Nanobody variants against a bacterial MerR-type protein

The target was a bacterial HTH merR-type domain-containing protein, possibly just one domain of it. The site was a mostly helical surface with adjoining loops, mixing hydrophobic and charged side chains. All structures and binding effects described here were computed, not measured in a laboratory.

Target sequence: MNISQVAQASGLSARMIRHYESIELLPAPTRSESGYRQYSQRDLHNLRFIHSARQLGFSMEQVAQLLALWQDRSRSSSEVKLLAQQHLQELEQKIVDLQAMRDTLAELARSCQGDDRPDCPIINSLATP

Starting nanobody, numbered sequentially along the chain: DVQLVESGGGLVQPGGSLRLSCAASGDLSDVLTIGWYRQAPGKQRELVATIRLLGNLKYADSVKGRFTISRDNAKNTVYLQMNSLRPEDTAVYYCNALLLYPDGREEDYWGQGTLVTVSS

A model of the two together, with the target as the first chain:
């Protein structure tokens, strides 16, 4: 597969694929006689794995750890579970933080008159920490 | 957001050594590489060295064998050990972090820079 075919099949842009190559998260692809990159089915499976993990909110470091564990058939399933549980705690905390932000803005919006007056709780709250 | 704070610059004689530090903080989830760039007066900013996610290193040809980049993951700090310094190494040295987000966006974060002067 060329870079356009593997990008289409993985759902990643060609630029993202080149970034993953540059940090050696993927091995360097072979080149055709014309100098174009050639990608294997293994490269496609790795790219899909990376894409899926990133979509779940894993950090770049966590994606590298998961990819290594996936490729290592001697892996302990407890290592994968531990990594996933840590990420779940991070996601739960982010949900709590976002709910607090939503509630704060909702309170400010309810108390703002939305008229010509210069005083607005929304603006005042943003202007002070 | 990522914050980068450089330190360790100064005045040094030719043949001398300095160690630069770049302390990274904030949300490092999307970082692909951290590295050092430098800009001499009247010149374009140029790559000096990078360290990539998996620990792989890249150096500019002009500094190979003299400069060493390393990382302390516990402190989120990247170091540049500069040995056998020459007057042409005089520049402002900047720390850079390149981020790639899940949607394909890229961002570069830069430190304030630290001046290295190599002069007798």
């Amino acid at each position: 597969m060329n870079i356009s075919q593997v990008a289409q099949a993985s759902g990643l842009s060609a630029r993202m694929i080149r970034h993953y190559e540059s940090i050696e998260l993927l091995p360097a692809p072979t080149r055709s006689e014309s100098g174009y990159r050639q990608y294997s089915q293994r490269d496609l499976h790795n790219l899909r794995f990376i894409h899926s993990a990133r979509q779940l909110g894993f950090s770049m470091e966590q994606v590298a750890q998961l990819l290594a564990l996936w490729q290592d058939r001697s892996r302990s399933s407890s290592e994968v579970k531990l990594l996933a549980q840590q990420h779940l705690q991070e996601l739960e905390q982010k949900i709590v933080d976002l709910q607090a932000m939503r509630d704060t803005l909702a309170e400010l919006a309810r108390s703002c008159q939305g008229d010509d007056r210069p005083d607005c709780p929304i603006i005042n709250s943003l202007a002070t920490p | 957001d990522v914050q980068l704070v450089e330190s360790g610059g100064g005045l040094v004689q030719p043949g001398g050594s300095l160690r630069l530090s770049c302390a990274a903080s904030g949300d490092l989830s999307d970082v692909l590489t951290i590295g050092w760039y430098r800009q001499a007066p009247g010149k374009q900013r140029e790559l000096v060295a990078t360290i990539r996610l998996l620990g792989n290193l890249k150096y500019a040809d002009s500094v190979k064998g003299r400069f060493t980049i390393s990382r302390d993951n516990a402190k989120n700090t990247v170091y540049l050990q500069m040995n056998s310094l020459r007057p042409e190494d005089t520049a402002v040295y900047y720390c850079n972090a390149l981020l790639l987000y899940p949607d394909g966006r890229e961002e570069d974060y830069w430190g304030q820079g630290t001046l290295v002067t190599v002069s007798s």

In the starting model, binder Leu32 (CDR1), Leu53 (CDR2) and Leu100 (CDR3) covered a patch including target Met16, His19, Tyr20, Ile23 and Met60. Binder Asp30, Arg52 and Glu106 formed salt bridges with target Arg54, Glu24 and Arg15, respectively. Every change was made to the running best, initially this nanobody.

What asparagine in place of Arg52 and threonine in place of Leu53 did was sharply reduce predicted binding. The arginine had paired with target Glu24, and the leucine had rested on target Ile23, Met60 and Glu61. The mutant could not be placed reliably, so lost hydrophobic coverage was only a possible cause.

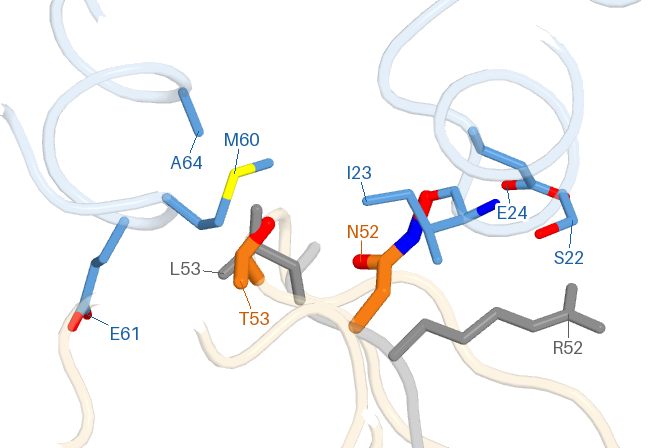
Threonine in place of Leu53 and asparagine in place of Arg52 near target Ile23, Glu24 and Met60, with old side chains gray, new ones orange and target residues blue. Each close-up shows one of several predicted models, with close polar atoms joined by dashes; the description keeps to bonds found in a majority of the models.

The next mutant had aspartate in place of Leu53, isoleucine in place of Leu54, proline in place of Leu98 and glycine in place of Leu100. It hurt predicted binding badly and gave no dependable pose. Aspartate may have been unwelcome beside target Met60 and the acidic Glu61, while proline could have distorted CDR3.

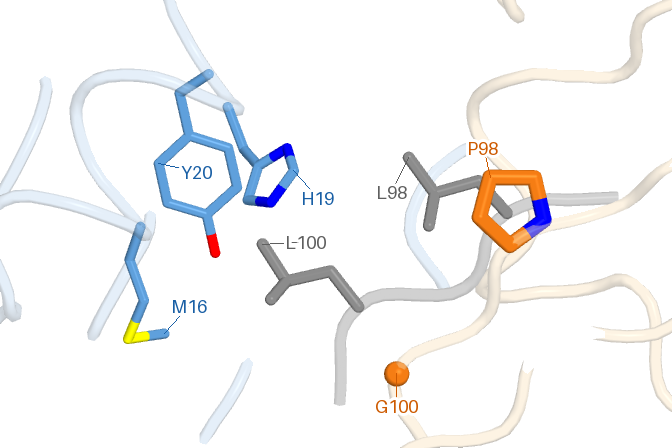
Glycine in place of Leu100 and proline in place of Leu98, overlaid on the earlier pose near target Met16, His19 and Tyr20.

Put simply, phenylalanine in place of Leu100 and tryptophan in place of Tyr101 made the modelled binder stick far less tightly. The leucine had lain against target Met16, His19 and Tyr20. Larger rings may have crowded that surface, though their placement was uncertain.

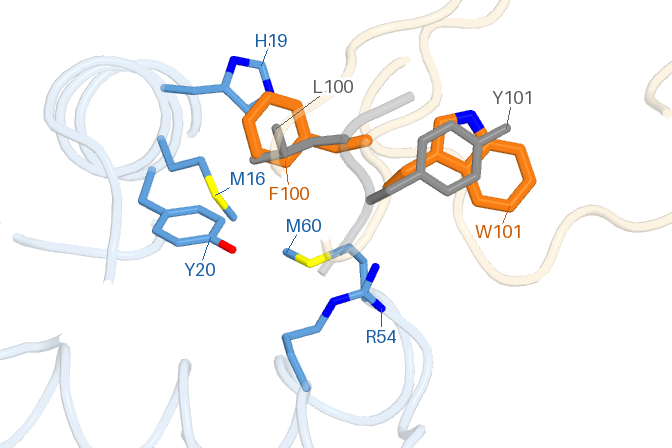
Phenylalanine in place of Leu100 and tryptophan in place of Tyr101 near target Met16, Tyr20 and Arg54.

The effect of glycine in place of both Ser29 and Asn56, with glutamate in place of both Leu100 and Gly104, was much weaker predicted binding. No convincing complex emerged. Plausible costs included losing the asparagine's hydrogen bond to target Glu24 and burying a charge against target Tyr20.

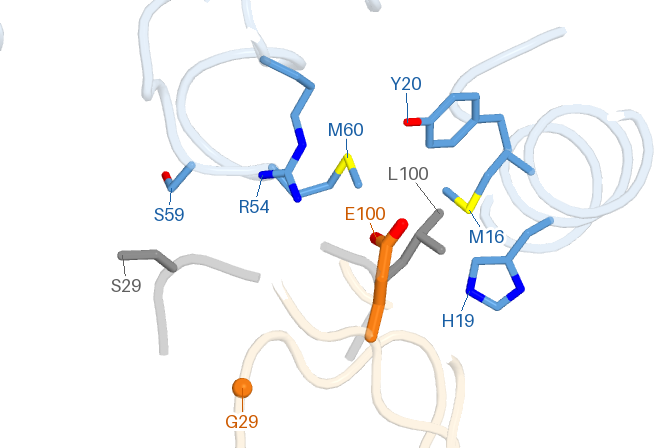
Glutamate in place of Leu100 and glycine in place of Ser29 near target Tyr20, Ser59 and Met60.

Next came tyrosine in place of both Leu53 and Asn56, serine in place of Pro102 and threonine in place of Gly104. They greatly hurt predicted binding and left the pose unresolved. Tyrosine may have overfilled the leucine's space by target Ile23 and Met60, and serine lacked the ring that had met target Arg54.

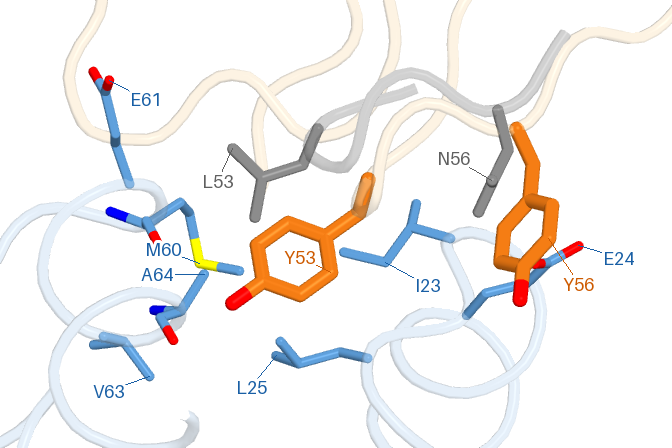
Tyrosine in place of Leu53 and Asn56, overlaid on the earlier pose near target Ile23, Glu24 and Met60.

With isoleucine in place of Ser29 and tyrosine in place of Arg52, the binder was expected to stick far less tightly. The serine's backbone had hydrogen-bonded to that of target Met60. A branched side chain might have hindered this close approach, but no trustworthy pose was available to check.

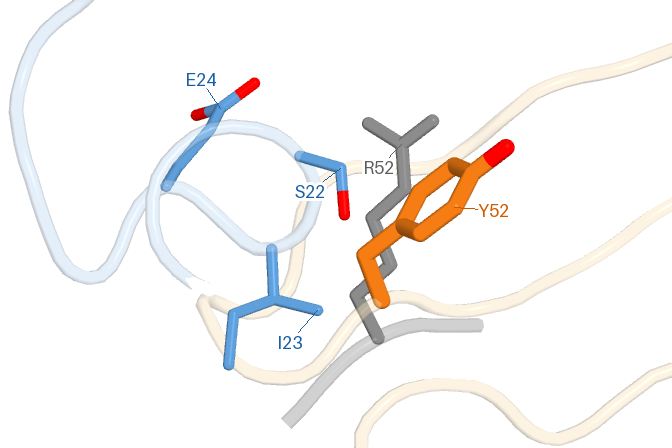
Tyrosine in place of Arg52, overlaid on the earlier pose near target Ser22, Ile23 and Glu24.

What serine in place of Leu100 and tyrosine in place of Gly104 did was boost predicted binding. Serine gave up the leucine's packing but kept its backbone hydrogen bond to target Arg54. Where glycine had only grazed target Met16, tyrosine lay against target Leu12, Met16, His51 and Arg54 and hydrogen-bonded to that histidine. Binder Ser29 also gained a backbone bond to target Glu61. The new contacts probably outweighed those lost, although neither change was tested alone. This mutant became the running best.

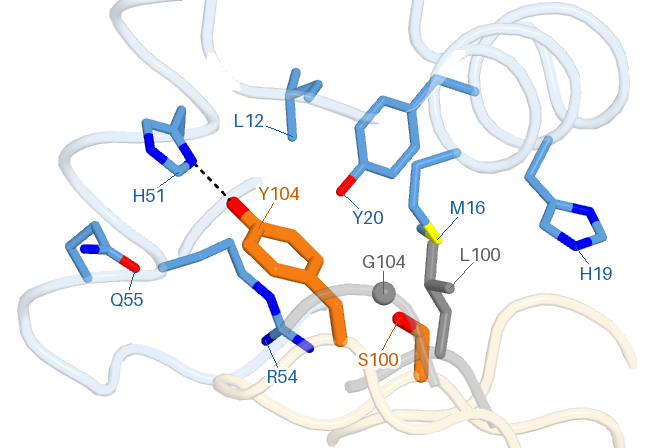
Serine in place of Leu100 and tyrosine in place of Gly104 near target Leu12, Met16, His51 and Arg54.

Another mutant carried asparagine in place of Asp30, isoleucine in place of Leu57, leucine in place of Ser100 and glycine in place of Tyr104. It hurt predicted binding severely. Binder Leu100 recovered its packing, but the tyrosine's contacts vanished, and binder Asn30 offered target Arg54 only a neutral hydrogen bond instead of a salt bridge. The bridge to target Glu24 also disappeared. Binder position 57 made no lasting contact either way.

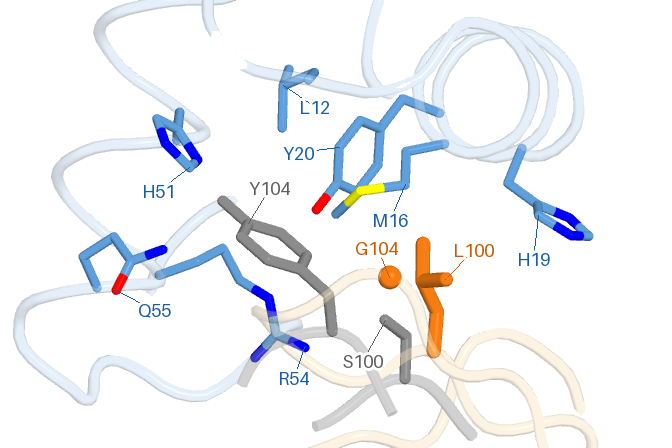
Leucine in place of Ser100 and glycine in place of Tyr104 near target Met16, Tyr20 and His51.

Asparagine in place of Asp30 and glutamate in place of Tyr104 made the modelled binder stick much less tightly. The pair removed both the charge facing target Arg54 and the ring against target Leu12 and His51. Without a reliable structure, neither loss could be singled out.

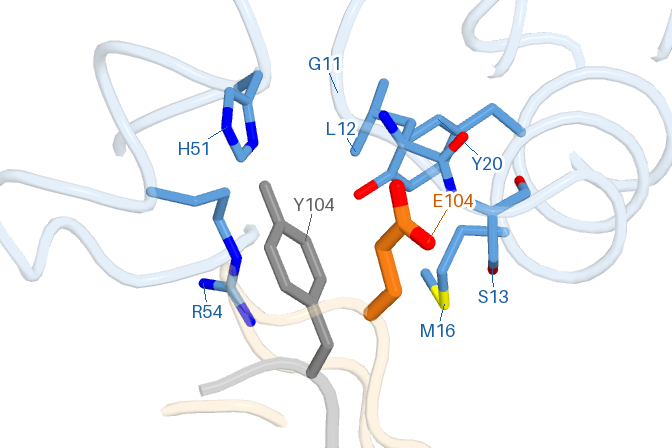
Glutamate in place of Tyr104, overlaid on the earlier pose near target Leu12, Ser13, Met16 and His51.

What histidine in place of Leu32 and threonine in place of Pro102 did was cut predicted binding steeply. The leucine had touched target His19, Ile23 and Met60, and the proline target Arg54 and Gly57. The new arrangement was uncertain, but polar replacements may have packed poorly there.

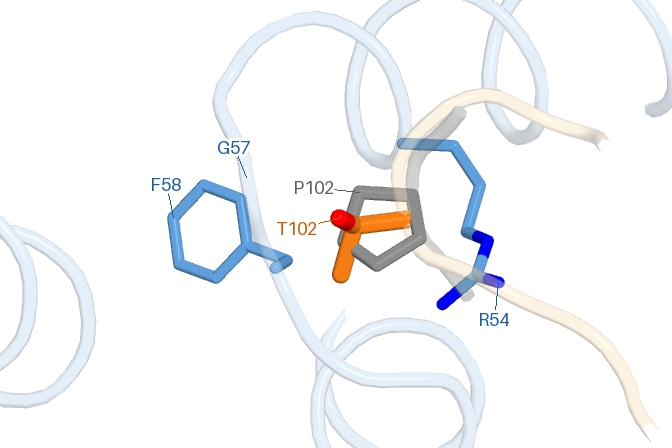
Threonine in place of Pro102 near target Arg54, Gly57 and Phe58.

Then came methionine in place of Leu28, valine in place of Leu53, and isoleucine in place of both Leu54 and Tyr101. Predicted binding suffered greatly, with no credible pose. Though still hydrophobic, the shorter valine may have failed to span target Ile23, Met60, Glu61 and Ala64 as leucine had.

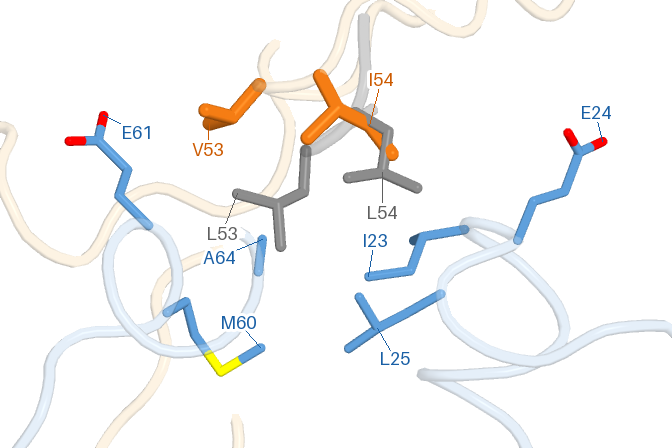
Valine in place of Leu53 and isoleucine in place of Leu54, overlaid on the earlier pose near target Ile23, Leu25 and Met60.

Put simply, asparagine in place of Asp30, leucine in place of both Arg52 and Ser100, and glycine in place of Tyr104 made the modelled binder stick less tightly. The tyrosine's contacts and the salt bridge to target Arg54 were again lost, while binder Leu52 settled against target Ile23 and Glu24. The decline was milder than in the similar mutant with binder Ile57 and Arg52, suggesting that this arginine was dispensable.

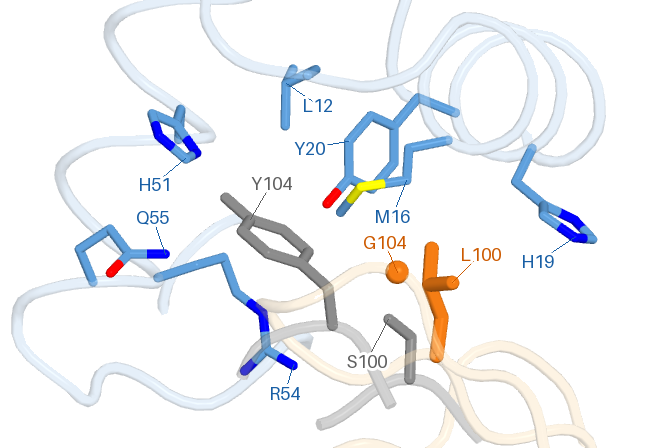
Glycine in place of Tyr104 and leucine in place of Ser100 near target Met16, His19 and His51.

The effect of tyrosine in place of Ser29, phenylalanine in place of Leu54, histidine in place of Asn56 and isoleucine in place of Glu106 was a large drop in predicted binding. The mutant found no clear position on the target. Isoleucine could not reproduce the glutamate's salt bridge to target Arg15 or hydrogen bond to target His19, which perhaps contributed.

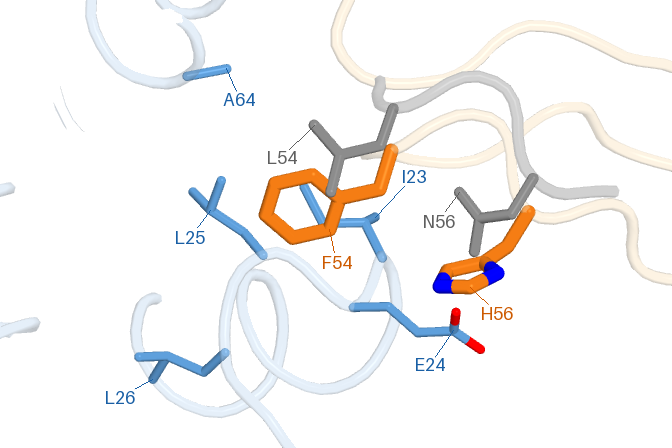
Phenylalanine in place of Leu54 and histidine in place of Asn56, overlaid on the earlier pose near target Glu24 and Leu25.

The next mutant had tryptophan in place of both Ser29 and Ser100. It hurt predicted binding badly and could not be positioned with confidence. Both serines had bonded to the target through their backbones, so there was probably little room for such large rings.

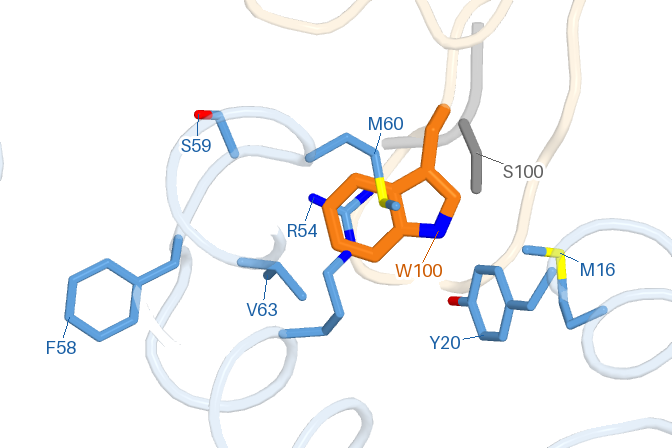
Tryptophan in place of Ser100, overlaid on the earlier pose near target Tyr20, Arg54 and Met60.

With glycine in place of Leu32, lysine in place of Arg52, isoleucine in place of Leu98 and phenylalanine in place of Tyr101, the binder was expected to hold far less tightly. Its pose was undetermined. The least conservative change, glycine, removed the side chain covering target His19, Ile23 and Met60, making it a plausible but unproven cause.

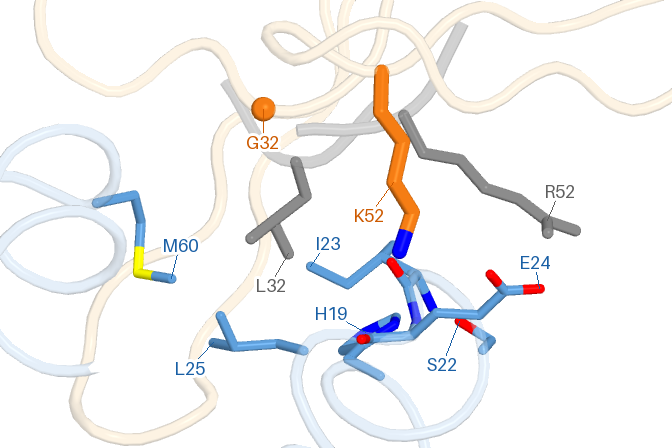
Lysine in place of Arg52 and glycine in place of Leu32, overlaid on the earlier pose near target His19, Ile23 and Glu24.

What methionine in place of Val31, tyrosine in place of Thr33, glycine in place of Arg52 and glutamate in place of Tyr104 did was boost predicted binding. Binder Tyr33 leaned on target Ile23, which threonine had only brushed, perhaps using room vacated by the arginine. The salt bridge to target Glu24 went, and binder Asn56 switched its hydrogen bond from that glutamate to the backbone of target Ser22. Binder Glu104 traded aromatic packing for hydrogen bonds to the side chain and backbone of target Ser13, suitable donors for a carboxylate. Binder Met31 remained marginal to the interface. No change could be credited alone, and all four entered the running best.

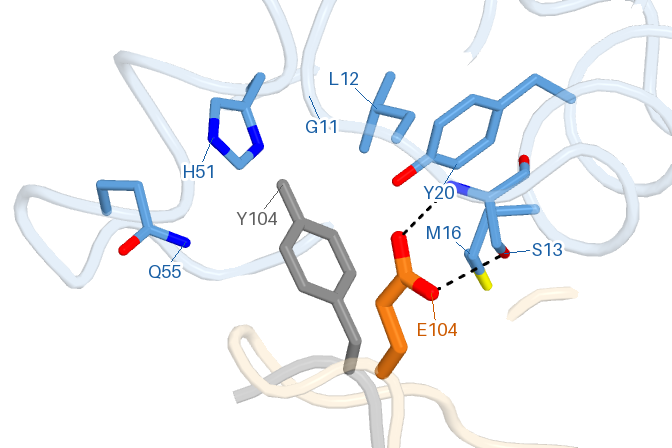
Glutamate in place of Tyr104 near target Leu12, Ser13 and Met16.

Next came glutamate in place of Asp30 and aspartate in place of Glu104. They hurt predicted binding despite preserving charge. Binder Glu30 kept the salt bridge to target Arg54, but binder Asp104 lost the hydrogen bonds to target Ser13, probably because it was too short. Binder Pro102 also lost a backbone bond to target Gln55.

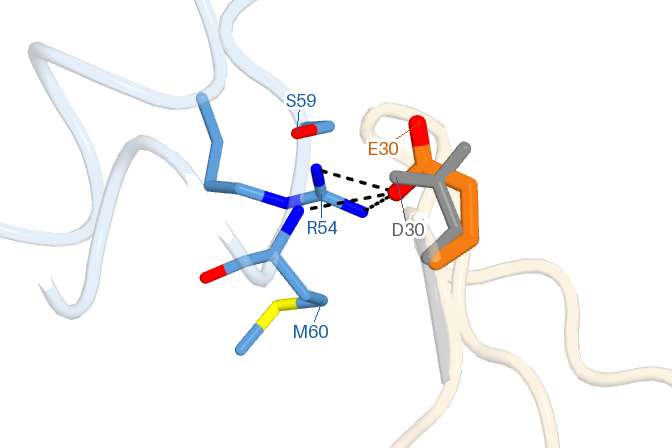
Glutamate in place of Asp30 near target Arg54, Ser59 and Met60.

Lysine in place of Ser29, alanine in place of Lys58, tyrosine in place of Ser100 and tryptophan in place of Glu106 made the modelled binder stick far less tightly. No reliable pose resulted. Possible costs included crowding at binder position 100 and losing Lys58's contact with target Ser22 and Glu106's salt bridge to target Arg15.

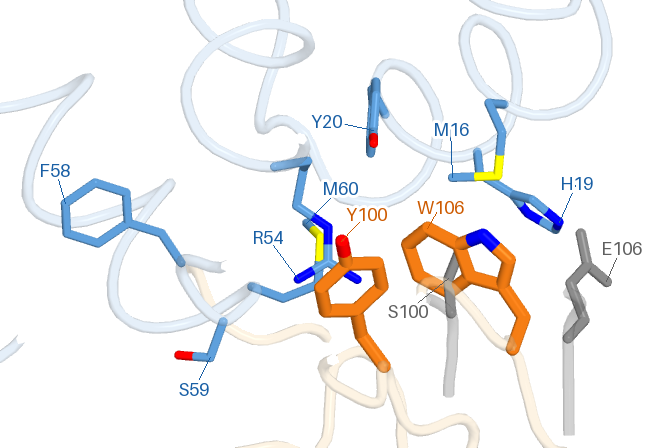
Tryptophan in place of Glu106 and tyrosine in place of Ser100, overlaid on the earlier pose near target Met16, His19 and Tyr20.

The best design overall differed from the start by carrying Met31, Tyr33, Gly52, Ser100 and Glu104. It was predicted to bind far better than the starting nanobody, with moderate confidence in its interface.

Final sequence: DVQLVESGGGLVQPGGSLRLSCAASGDLSDMLYIGWYRQAPGKQRELVATIGLLGNLKYADSVKGRFTISRDNAKNTVYLQMNSLRPEDTAVYYCNALLSYPDEREEDYWGQGTLVTVSS

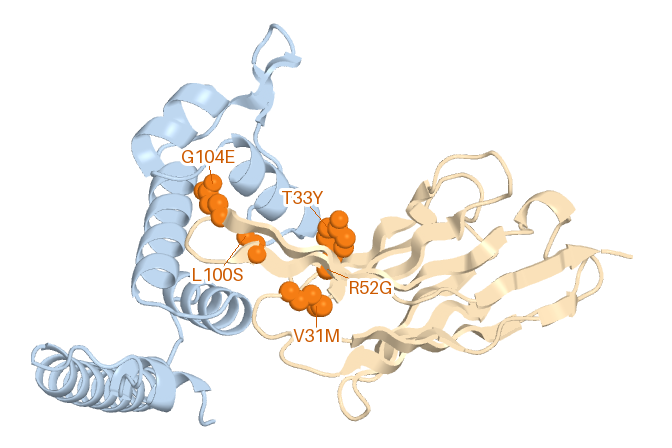
The whole final complex, with the target pale blue, the binder pale orange and side chains that differ from the start as orange spheres.

The predictions favored a hydrophobic centre, with binder Leu32, Tyr33 and Leu53 covering target His19, Ile23 and Met60, and binder Leu54 on target Leu25. Around it they favored acidic side chains: binder Asp30 for target Arg54, binder Glu106 for target Arg15, and binder Glu104, long enough to reach target Ser13. Tyrosine offered an alternative at binder position 104, and the salt bridge from binder Arg52 was not required. Small serines suited binder positions 29 and 100, where the backbone made the hydrogen bonds.

Because changes always came in groups, the warnings were inferences. The predictions argued against bulk at binder position 29, aromatic rings at 100, replacing the leucines at 32 and 53 or the proline at 102, neutralizing 30 or 106, and shortening the acid at 104.